Biochemist: How does a binder cover a largely helical surface where greasy side chains sit among charged ones that are costly to strip of water? That is the problem posed by our target, a DtxR family iron (metal) dependent repressor from Sharpea.

The target sequence is: MEERHLTESEEDYLESVLMITKEKGVCHSVDIVNHLQHRKSSVSVALSKLEEKGYLRKEGRDIILSDAGMKAAMHVYERHLFFKNTLMELGIDENQAEEEACAIEHDISDDTFRRIQARVQELRGEQ

The starting binder, a nanobody, is: QVQLQESGGGLVQAGGSLRLSCAASRSFSDVFFMNWYRQPPGMQRELVATIIGRGTTTYADSVKGRFTISRDRARNTVYLQMNSLKPEDTGVYYCNAKEYNGDEPKFEDYWGQGTQVTVSS

Structure prediction before any mutation:
């Protein structure tokens, strides 16, 4: 598997494919257009680049995450929800929490994320 | 391929607490979602809580602050701690898992048989 790195935008696309597939059972490009509200041409370019990098493949209209794509998407999605929910618990309004969660989730290492997550869960009494 | 078994339901007075358990017949891969759904009498099944991967949780607005989903990885078990129960929490509670195992391009979807929760006023 030849992988370099993912941009924040690329991670958002992979996350979108995961969420759509989880909800609908299958993901088509139009679902991503509607989910992210990006232009169809931008979605097409992003999907082609991610396919070239080995994070997904196209089978007809179906957009299917590879194992690497699924792991990357899950990683981003879990971090996104964690930061959004934590910010909202601190009293940050949902729209701002969403925006700031997106900004944070791409810049933090997995080790740092896991340490923060574990500490916050401990403080909430979650095990 | 995976069997889910709920337990812990029952009859409880409003304001009370219950703890539901969902035992899985094996451990899941790294890419999975565990969900609790409920089906109130005469209504459609609705999502209550989700635990993702290693432990990020989300909740329906109607239960936020009262319910806590958690997980025991060693026992392959997910819990739903339900506090401050209300009559509107009455329903059949279902455990659901979605797993990506790499052999198929789609999530495998597993459901338990459900456990009844009845909250009397």
């Amino acid at each position: 598997m030849e992988e370099r790195h993912l941009t924040e935008s690329e991670e958002d696309y992979l996350e979108s494919v995961l969420m759509i597939t989880k909800e609908k059972g299958v993901c088509h490009s139009v679902d991503i257009v509607n989910h992210l509200q990006h232009r169809k041409s931008s979605v097409s370019v992003a999907l082609s680049k991610l396919e070239e990098k080995g994070y997904l493949r196209k089978e007809g209209r179906d957009i299917i995450l590879s194992d690497a794509g699924m792991k990357a998407a899950m990683h981003v999605y879990e971090r996104h929800l964690f930061f959004k929910n934590t910010l909202m618990e601190l009293g940050i309004d949902e729209n701002q929490a969403e925006e700031e969660a997106c900004a944070i989730e791409h810049d933090i290492s997995d080790d740092t994320f896991r340490r923060i997550q574990a500490r916050v869960q401990e403080l909430r009494g979650e095990q | 391929q995976v069997q889910l078994q709920e337990s812990g339901g029952g009859l409880v007075q409003a304001g009370g607490s219950l703890r539901l358990s969902c035992a899985a017949s094996r451990s899941f891969s790294d890419v999975f979602f565990m969900n609790w759904y409920r089906q109130p009498p005469g209504m459609q099944r609705e999502l209550v809580a989700t635990i993702i991967g290693r432990g990020t949780t989300t909740y329906a607005d109607s239960v936020k602050g009262r319910f806590t989903i958690s997980r025991d990885r060693a026992r392959n078990t997910v819990y739903l701690q339900m506090n401050s129960l209300k009559p509107e929490d009455t329903g059949v509670y279902y455990c659901n898992a979605k797993e990506y195992n790499g052999d198929e391009p789609k999530f495998e979807d597993y459901w338990g048989q459900g456990t009844q929760v009845t909250v009397s006023s």

Structural biologist: All the structures and binding outcomes here are computed, not measured. Numbering runs sequentially along each chain, with no antibody scheme. Each candidate is made from, and compared with, the best so far, which we call the working design.

Biochemist: If we swap in K98E, does the binder hold onto the target any differently?

Structural biologist: Yes, it is predicted to hold on far better. The starting nanobody has no reliable placement, whereas this candidate docks with E98, in CDR3, forming a salt bridge to target K22. The original lysine plausibly repels that positive charge. K98E enters the working design.

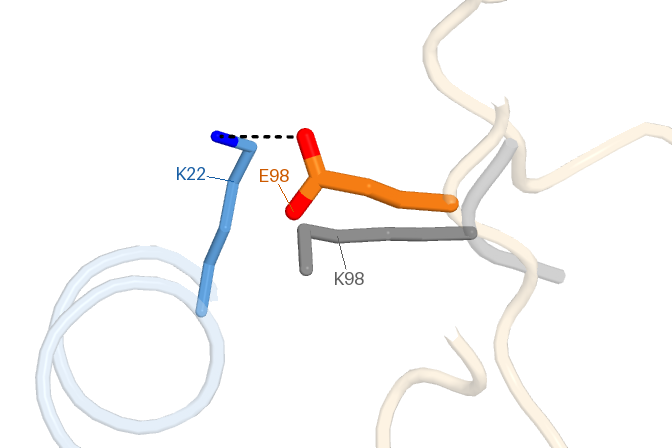
K98E beside target K22, with the old side chain gray, the new one orange and target residues blue. The close-ups each come from a single predicted structure, whose polar contacts are dashed; the text follows the consensus of the predictions, so the two can differ.

Biochemist: Does D30L hurt or help binding?

Structural biologist: It hurts badly in the prediction. D30, in CDR1, has no consistent target partner, yet with leucine there the binder cannot be placed with confidence. The contacts don't explain this. We keep D30.

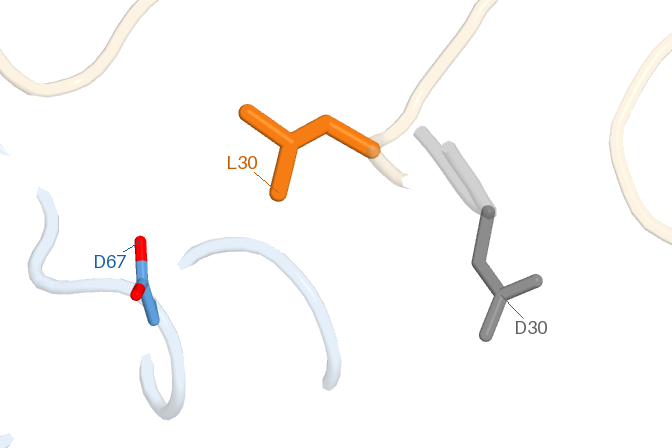
D30L near target D67, with the variant laid onto the earlier design's pose.

Biochemist: Weaker or stronger: the binder with G53S?

Structural biologist: Neither, as modelled. In CDR2, G53 grazes target E78, while serine grazes target M74 instead. Binder I52 leaves target Y77, and binder R54 and G55 lose backbone hydrogen bonds to target E78 and Q121 respectively, at no evident cost. The working design is unchanged.

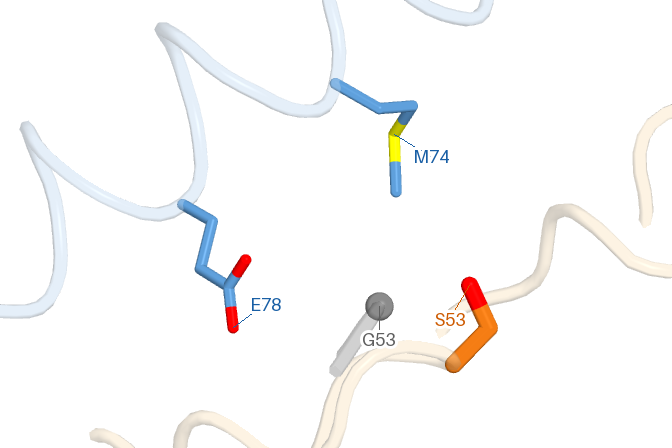
G53S with target M74 and E78.

Biochemist: Is T56M together with F107Y expected to increase affinity?

Structural biologist: No, a large decrease is expected. In CDR2, T56 hydrogen-bonds to target E78 and Q117 and rests against target L81 and F82. In CDR3, F107 lies against target L18, T21, K22 and M70. With both swaps, no convincing pose emerges. A longer methionine or an added hydroxyl might fit poorly, but we cannot assign the blame. Neither is kept.

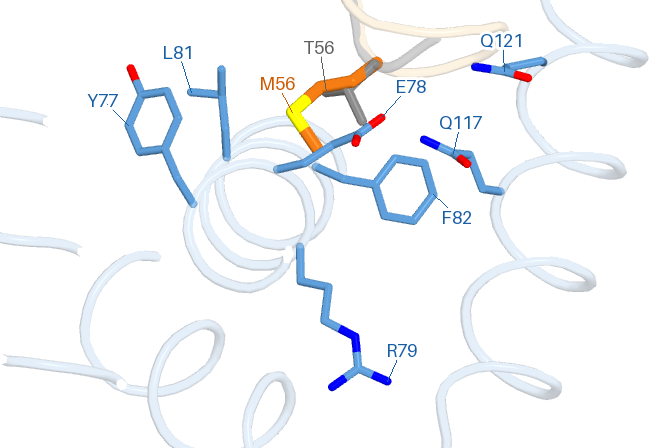
T56M, laid onto the earlier design's pose, among target residues including E78, L81, F82 and Q117.

Biochemist: Is Y100D harmful or helpful?

Structural biologist: Very harmful, the prediction suggests. Y100, in CDR3, hydrogen-bonds to the backbone of target L65 and leans on target M70. With aspartate, the binder has no dependable pose. A short, charged side chain probably replaces neither tyrosine's reach nor its ring, so Y100 stays.

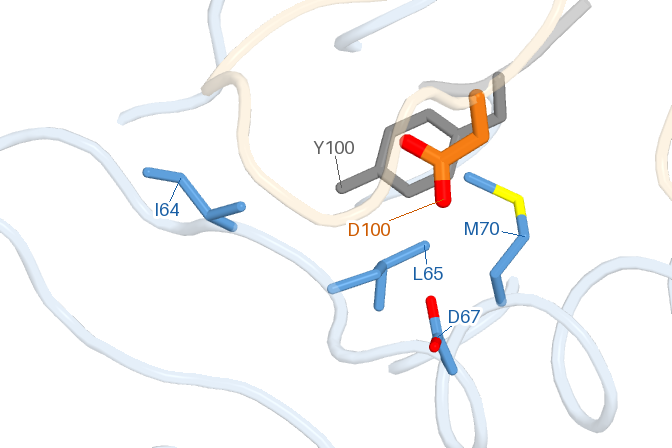
Y100D with target I64, L65, D67 and M70.

Biochemist: True or false: the candidate with I52M and G53S binds less tightly than the working design.

Structural biologist: False; it is predicted to bind more tightly. In CDR2, I52 touches target Y77 and E78, while the longer, flexible methionine also reaches target M74 and L81. Binder S53 makes a backbone hydrogen bond to target E78, which glycine only skims, and binder R54 settles against target H75 and E78. Since G53S alone changes little, I infer that methionine matters, by itself or with serine. Both swaps carry forward.

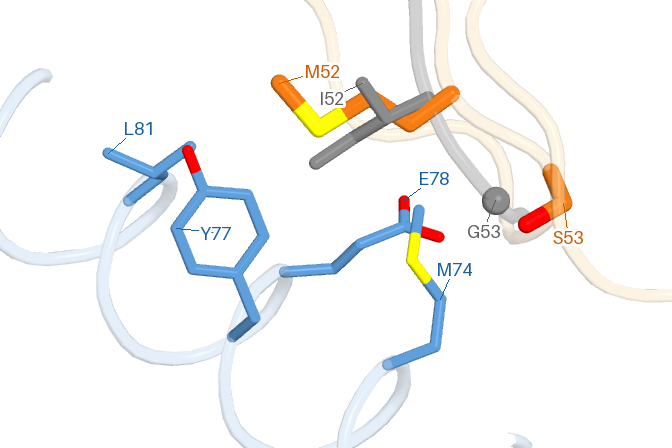
I52M and G53S with target M74, Y77, E78 and L81.

Biochemist: Does T56A change the binder's hold?

Structural biologist: Yes, it loses much of its predicted hold. Alanine keeps the backbone hydrogen bond and packing with target E78, but gives up threonine's side-chain hydrogen bonds to target E78 and Q117 and its contact with target F82. Binder T57 also stops pressing on target E126. Lost polarity or lost bulk could be responsible. We retain T56.

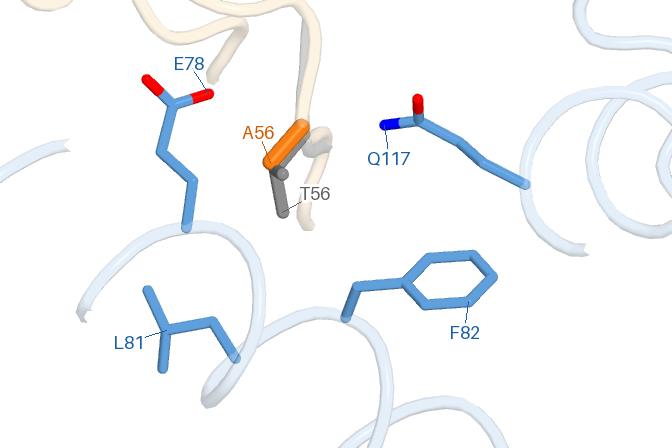
T56A with target E78, L81, F82 and Q117.

Biochemist: Say whether T57K hurts or helps.

Structural biologist: It hurts computed binding greatly. Binder T57, in CDR2, sits against target E126 and hydrogen-bonds to it. Lysine only brushes target Q121 and E126, forming no salt bridge. Hydrogen bonds from binder G55 to target Q121 and binder Y59 to target E126 also disappear. Compact fit seems to matter more here than opposite charge, and T57 remains.

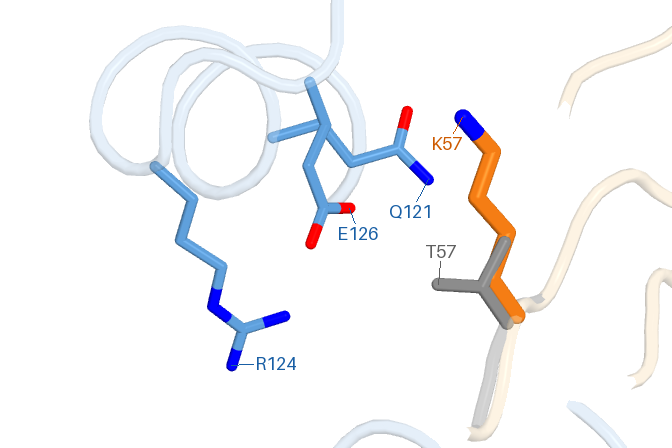
T57K with target Q121, R124 and E126.

Biochemist: Is the binder weaker or stronger with P105G?

Structural biologist: Stronger, by prediction. P105, in CDR3, rests on target I64, while glycine makes only glancing contact with target T21, G25 and I64. However, binder D103 gains a backbone hydrogen bond to target R57. Removing proline's ring may free the loop to settle against the target's strands. P105G joins the working design.

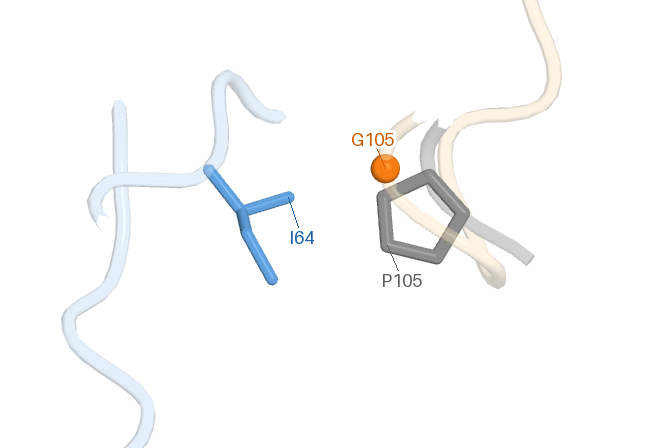
P105G with target I64.

Biochemist: Should we expect T56V to increase affinity?

Structural biologist: No, essentially no change is expected. Valine loses threonine's side-chain hydrogen bonds and its contact with target L81, but keeps the backbone bond to target E78 and still fits against target E78 and F82. Valine has nearly threonine's shape, so its contrast with alanine suggests that branched bulk matters more than the hydroxyl. With no gain, T56 stays.

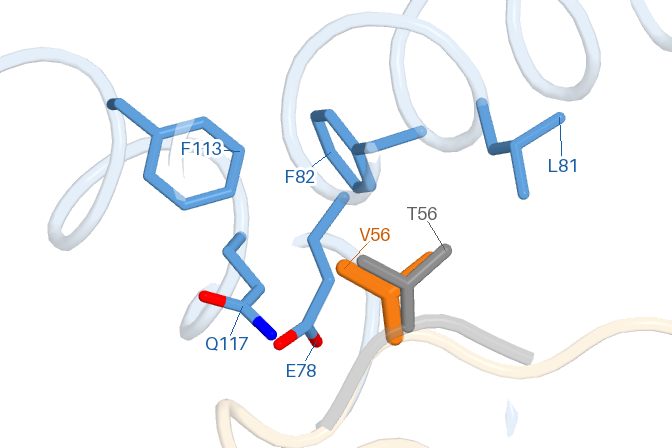
T56V with target E78, L81, F82, F113 and Q117.

Biochemist: Harmful or helpful: Y100I?

Structural biologist: Very harmful, as modelled. Isoleucine still meets target M70 but cannot make tyrosine's hydrogen bond to the target L65 backbone. Binder G102 loses its backbone bond to target R57, and binder F107 parts from target M70. Hydrophobic contact alone appears insufficient, perhaps because tyrosine also positions the loop. We keep Y100.

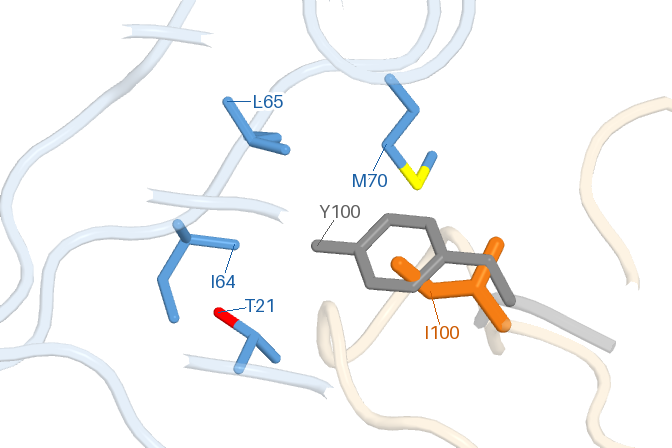
Y100I with target T21, I64, L65 and M70.

Biochemist: True or false: D103Q with F107L binds less tightly than the working design.

Structural biologist: False; predicted binding is roughly equal. In CDR3, Q103 preserves the bond to target R57, which uses the binder's backbone and so need not depend on the side chain. L107 keeps phenylalanine's contact with target K22 but not target M70, while binder F32 picks up target K71. These effects could offset each other. Neither swap is adopted.

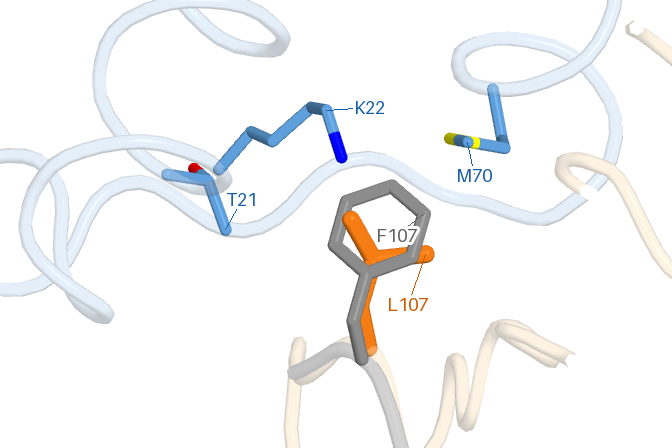
F107L with target T21, K22 and M70.

Biochemist: With R54E swapped in, does the binder hold on any differently?

Structural biologist: Not really; the computed hold is about the same. In CDR2, R54 forms a salt bridge with target D110 but lies near positive target R114. Glutamate pairs with that arginine instead, but lies near negative target E78. Both hydrogen-bond to target H75. Either charge seems to meet attraction and repulsion, and R54 stays.

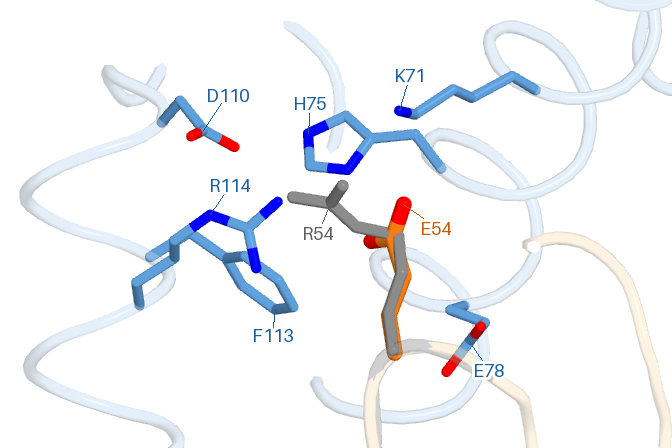
R54E among target residues including H75, E78, D110 and R114.

Biochemist: Does F33E help or hurt?

Structural biologist: It hurts predicted binding severely. F33, in CDR1, nestles against target K22, M74 and Y77. Glutamate makes a salt bridge to that lysine but abandons the methionine and tyrosine. Binder F32 moves in against target L18, K22 and Y77, while framework contacts with target G125 and E126 fall away. Apparently neither the salt bridge nor the neighbouring ring makes up the loss. F33 is retained.

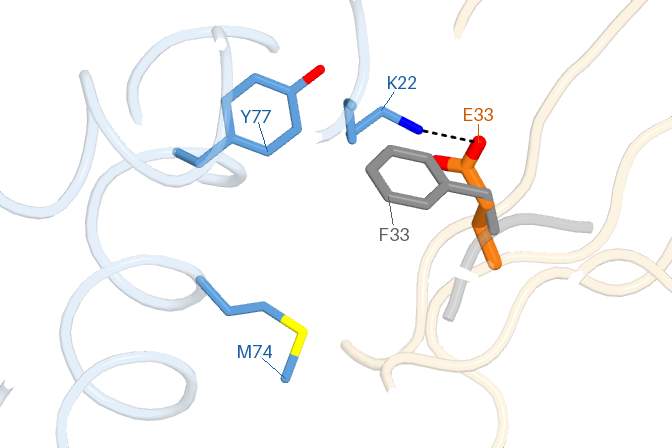
F33E with target K22, M74 and Y77.

Biochemist: Weaker or stronger: Y59N combined with G105M?

Structural biologist: Far weaker, in the prediction. Y59, in CDR2, lies against target E126 and hydrogen-bonds to it, whereas asparagine finds no lasting partner. Binder T57 also loses that glutamate, and binder S53 loses a hydrogen bond to target E78. Binder M105 contacts target R57 and I64 more fully than glycine does, though it may restrict the loop. Either swap could be responsible, and both are dropped.

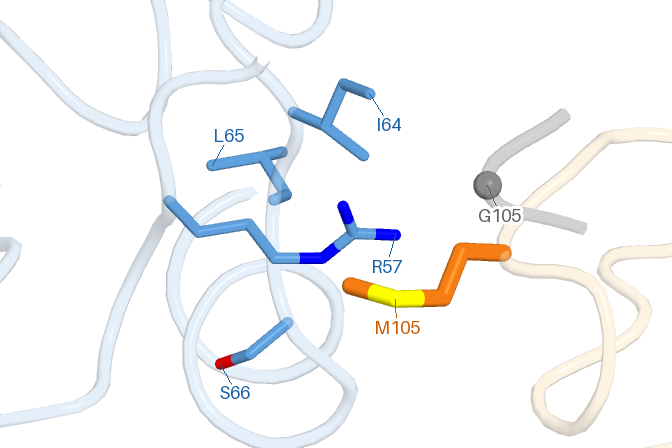
G105M with target R57, I64, L65 and S66, the old binder laid onto the new pose.

Biochemist: On the present working design, is Y100D expected to increase affinity?

Structural biologist: No, a large decrease is expected again. Tyrosine links to the target L65 backbone and covers target M70, while the aspartate candidate has no trustworthy placement. The swaps adopted in between don't rescue it, so Y100 remains.

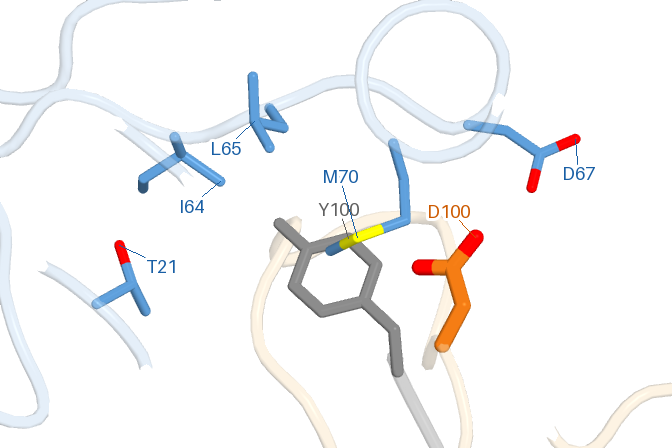
Y100D with target T21, I64, L65, D67 and M70.

Biochemist: Is F33A harmful or helpful?

Structural biologist: Harmful, according to the prediction. Alanine scarcely reaches target K22 and loses the ring's contacts with target M74 and Y77. The pose shifts, with binder F32 moving onto target L18, K22 and Y77, and binder R54 losing its salt bridge to target D110. The setback is smaller than with glutamate, perhaps because alanine removes the ring without adding a charge. F33 stays.

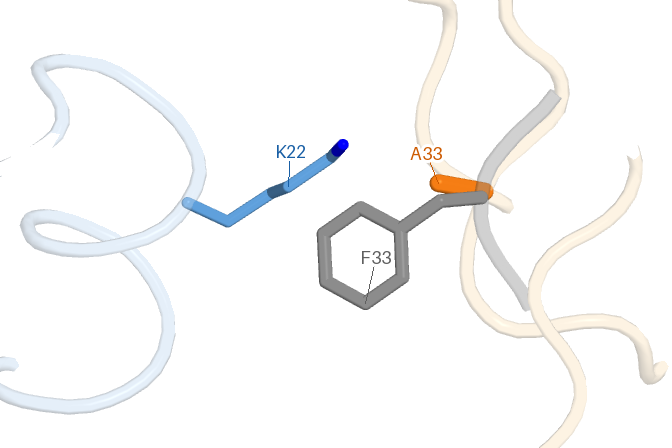
F33A with target K22, the old binder laid onto the new pose.

Biochemist: Which design comes out best overall?

Structural biologist: The one carrying K98E, I52M, G53S and P105G. It has a confidently modelled interface and is predicted to bind far better than the start.

Its sequence is: QVQLQESGGGLVQAGGSLRLSCAASRSFSDVFFMNWYRQPPGMQRELVATIMSRGTTTYADSVKGRFTISRDRARNTVYLQMNSLKPEDTGVYYCNAEEYNGDEGKFEDYWGQGTQVTVSS

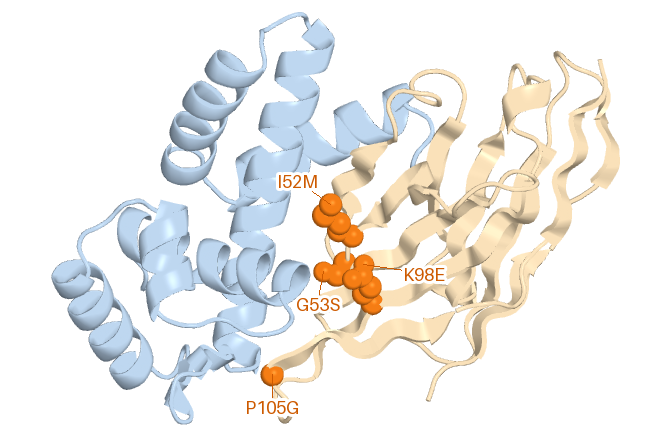
The whole final complex, target pale blue and binder pale orange, with side chains that differ from the start as orange spheres.

Biochemist: So what does this target want from a binder?

Structural biologist: The predictions favor nonpolar cover for target M74, Y77 and L81, supplied by an aromatic ring at binder position 33 and methionine at 52, accompanied by serine at 53. CDR2 also offers backbone hydrogen bonds to target E78 and a small branched residue at 56, threonine or valine, against target F82. Binder T57 and Y59 present hydroxyls to target E126.

In CDR3, they favor glutamate at 98 opposite target K22, tyrosine at 100 reaching the target L65 backbone, and glycine over proline at 105. Binder position 54 tolerates either arginine or glutamate, and Q103 with L107 is acceptable as a pair.

They disfavor lysine at binder positions 57 and 98, leucine at 30, alanine at 56, and losing the rings at 33 or 100. The pairs T56M with F107Y and Y59N with G105M also fare poorly. On this surface, a complementary charge appears useful when it doesn't come at the expense of close packing or a well-placed hydrogen bond.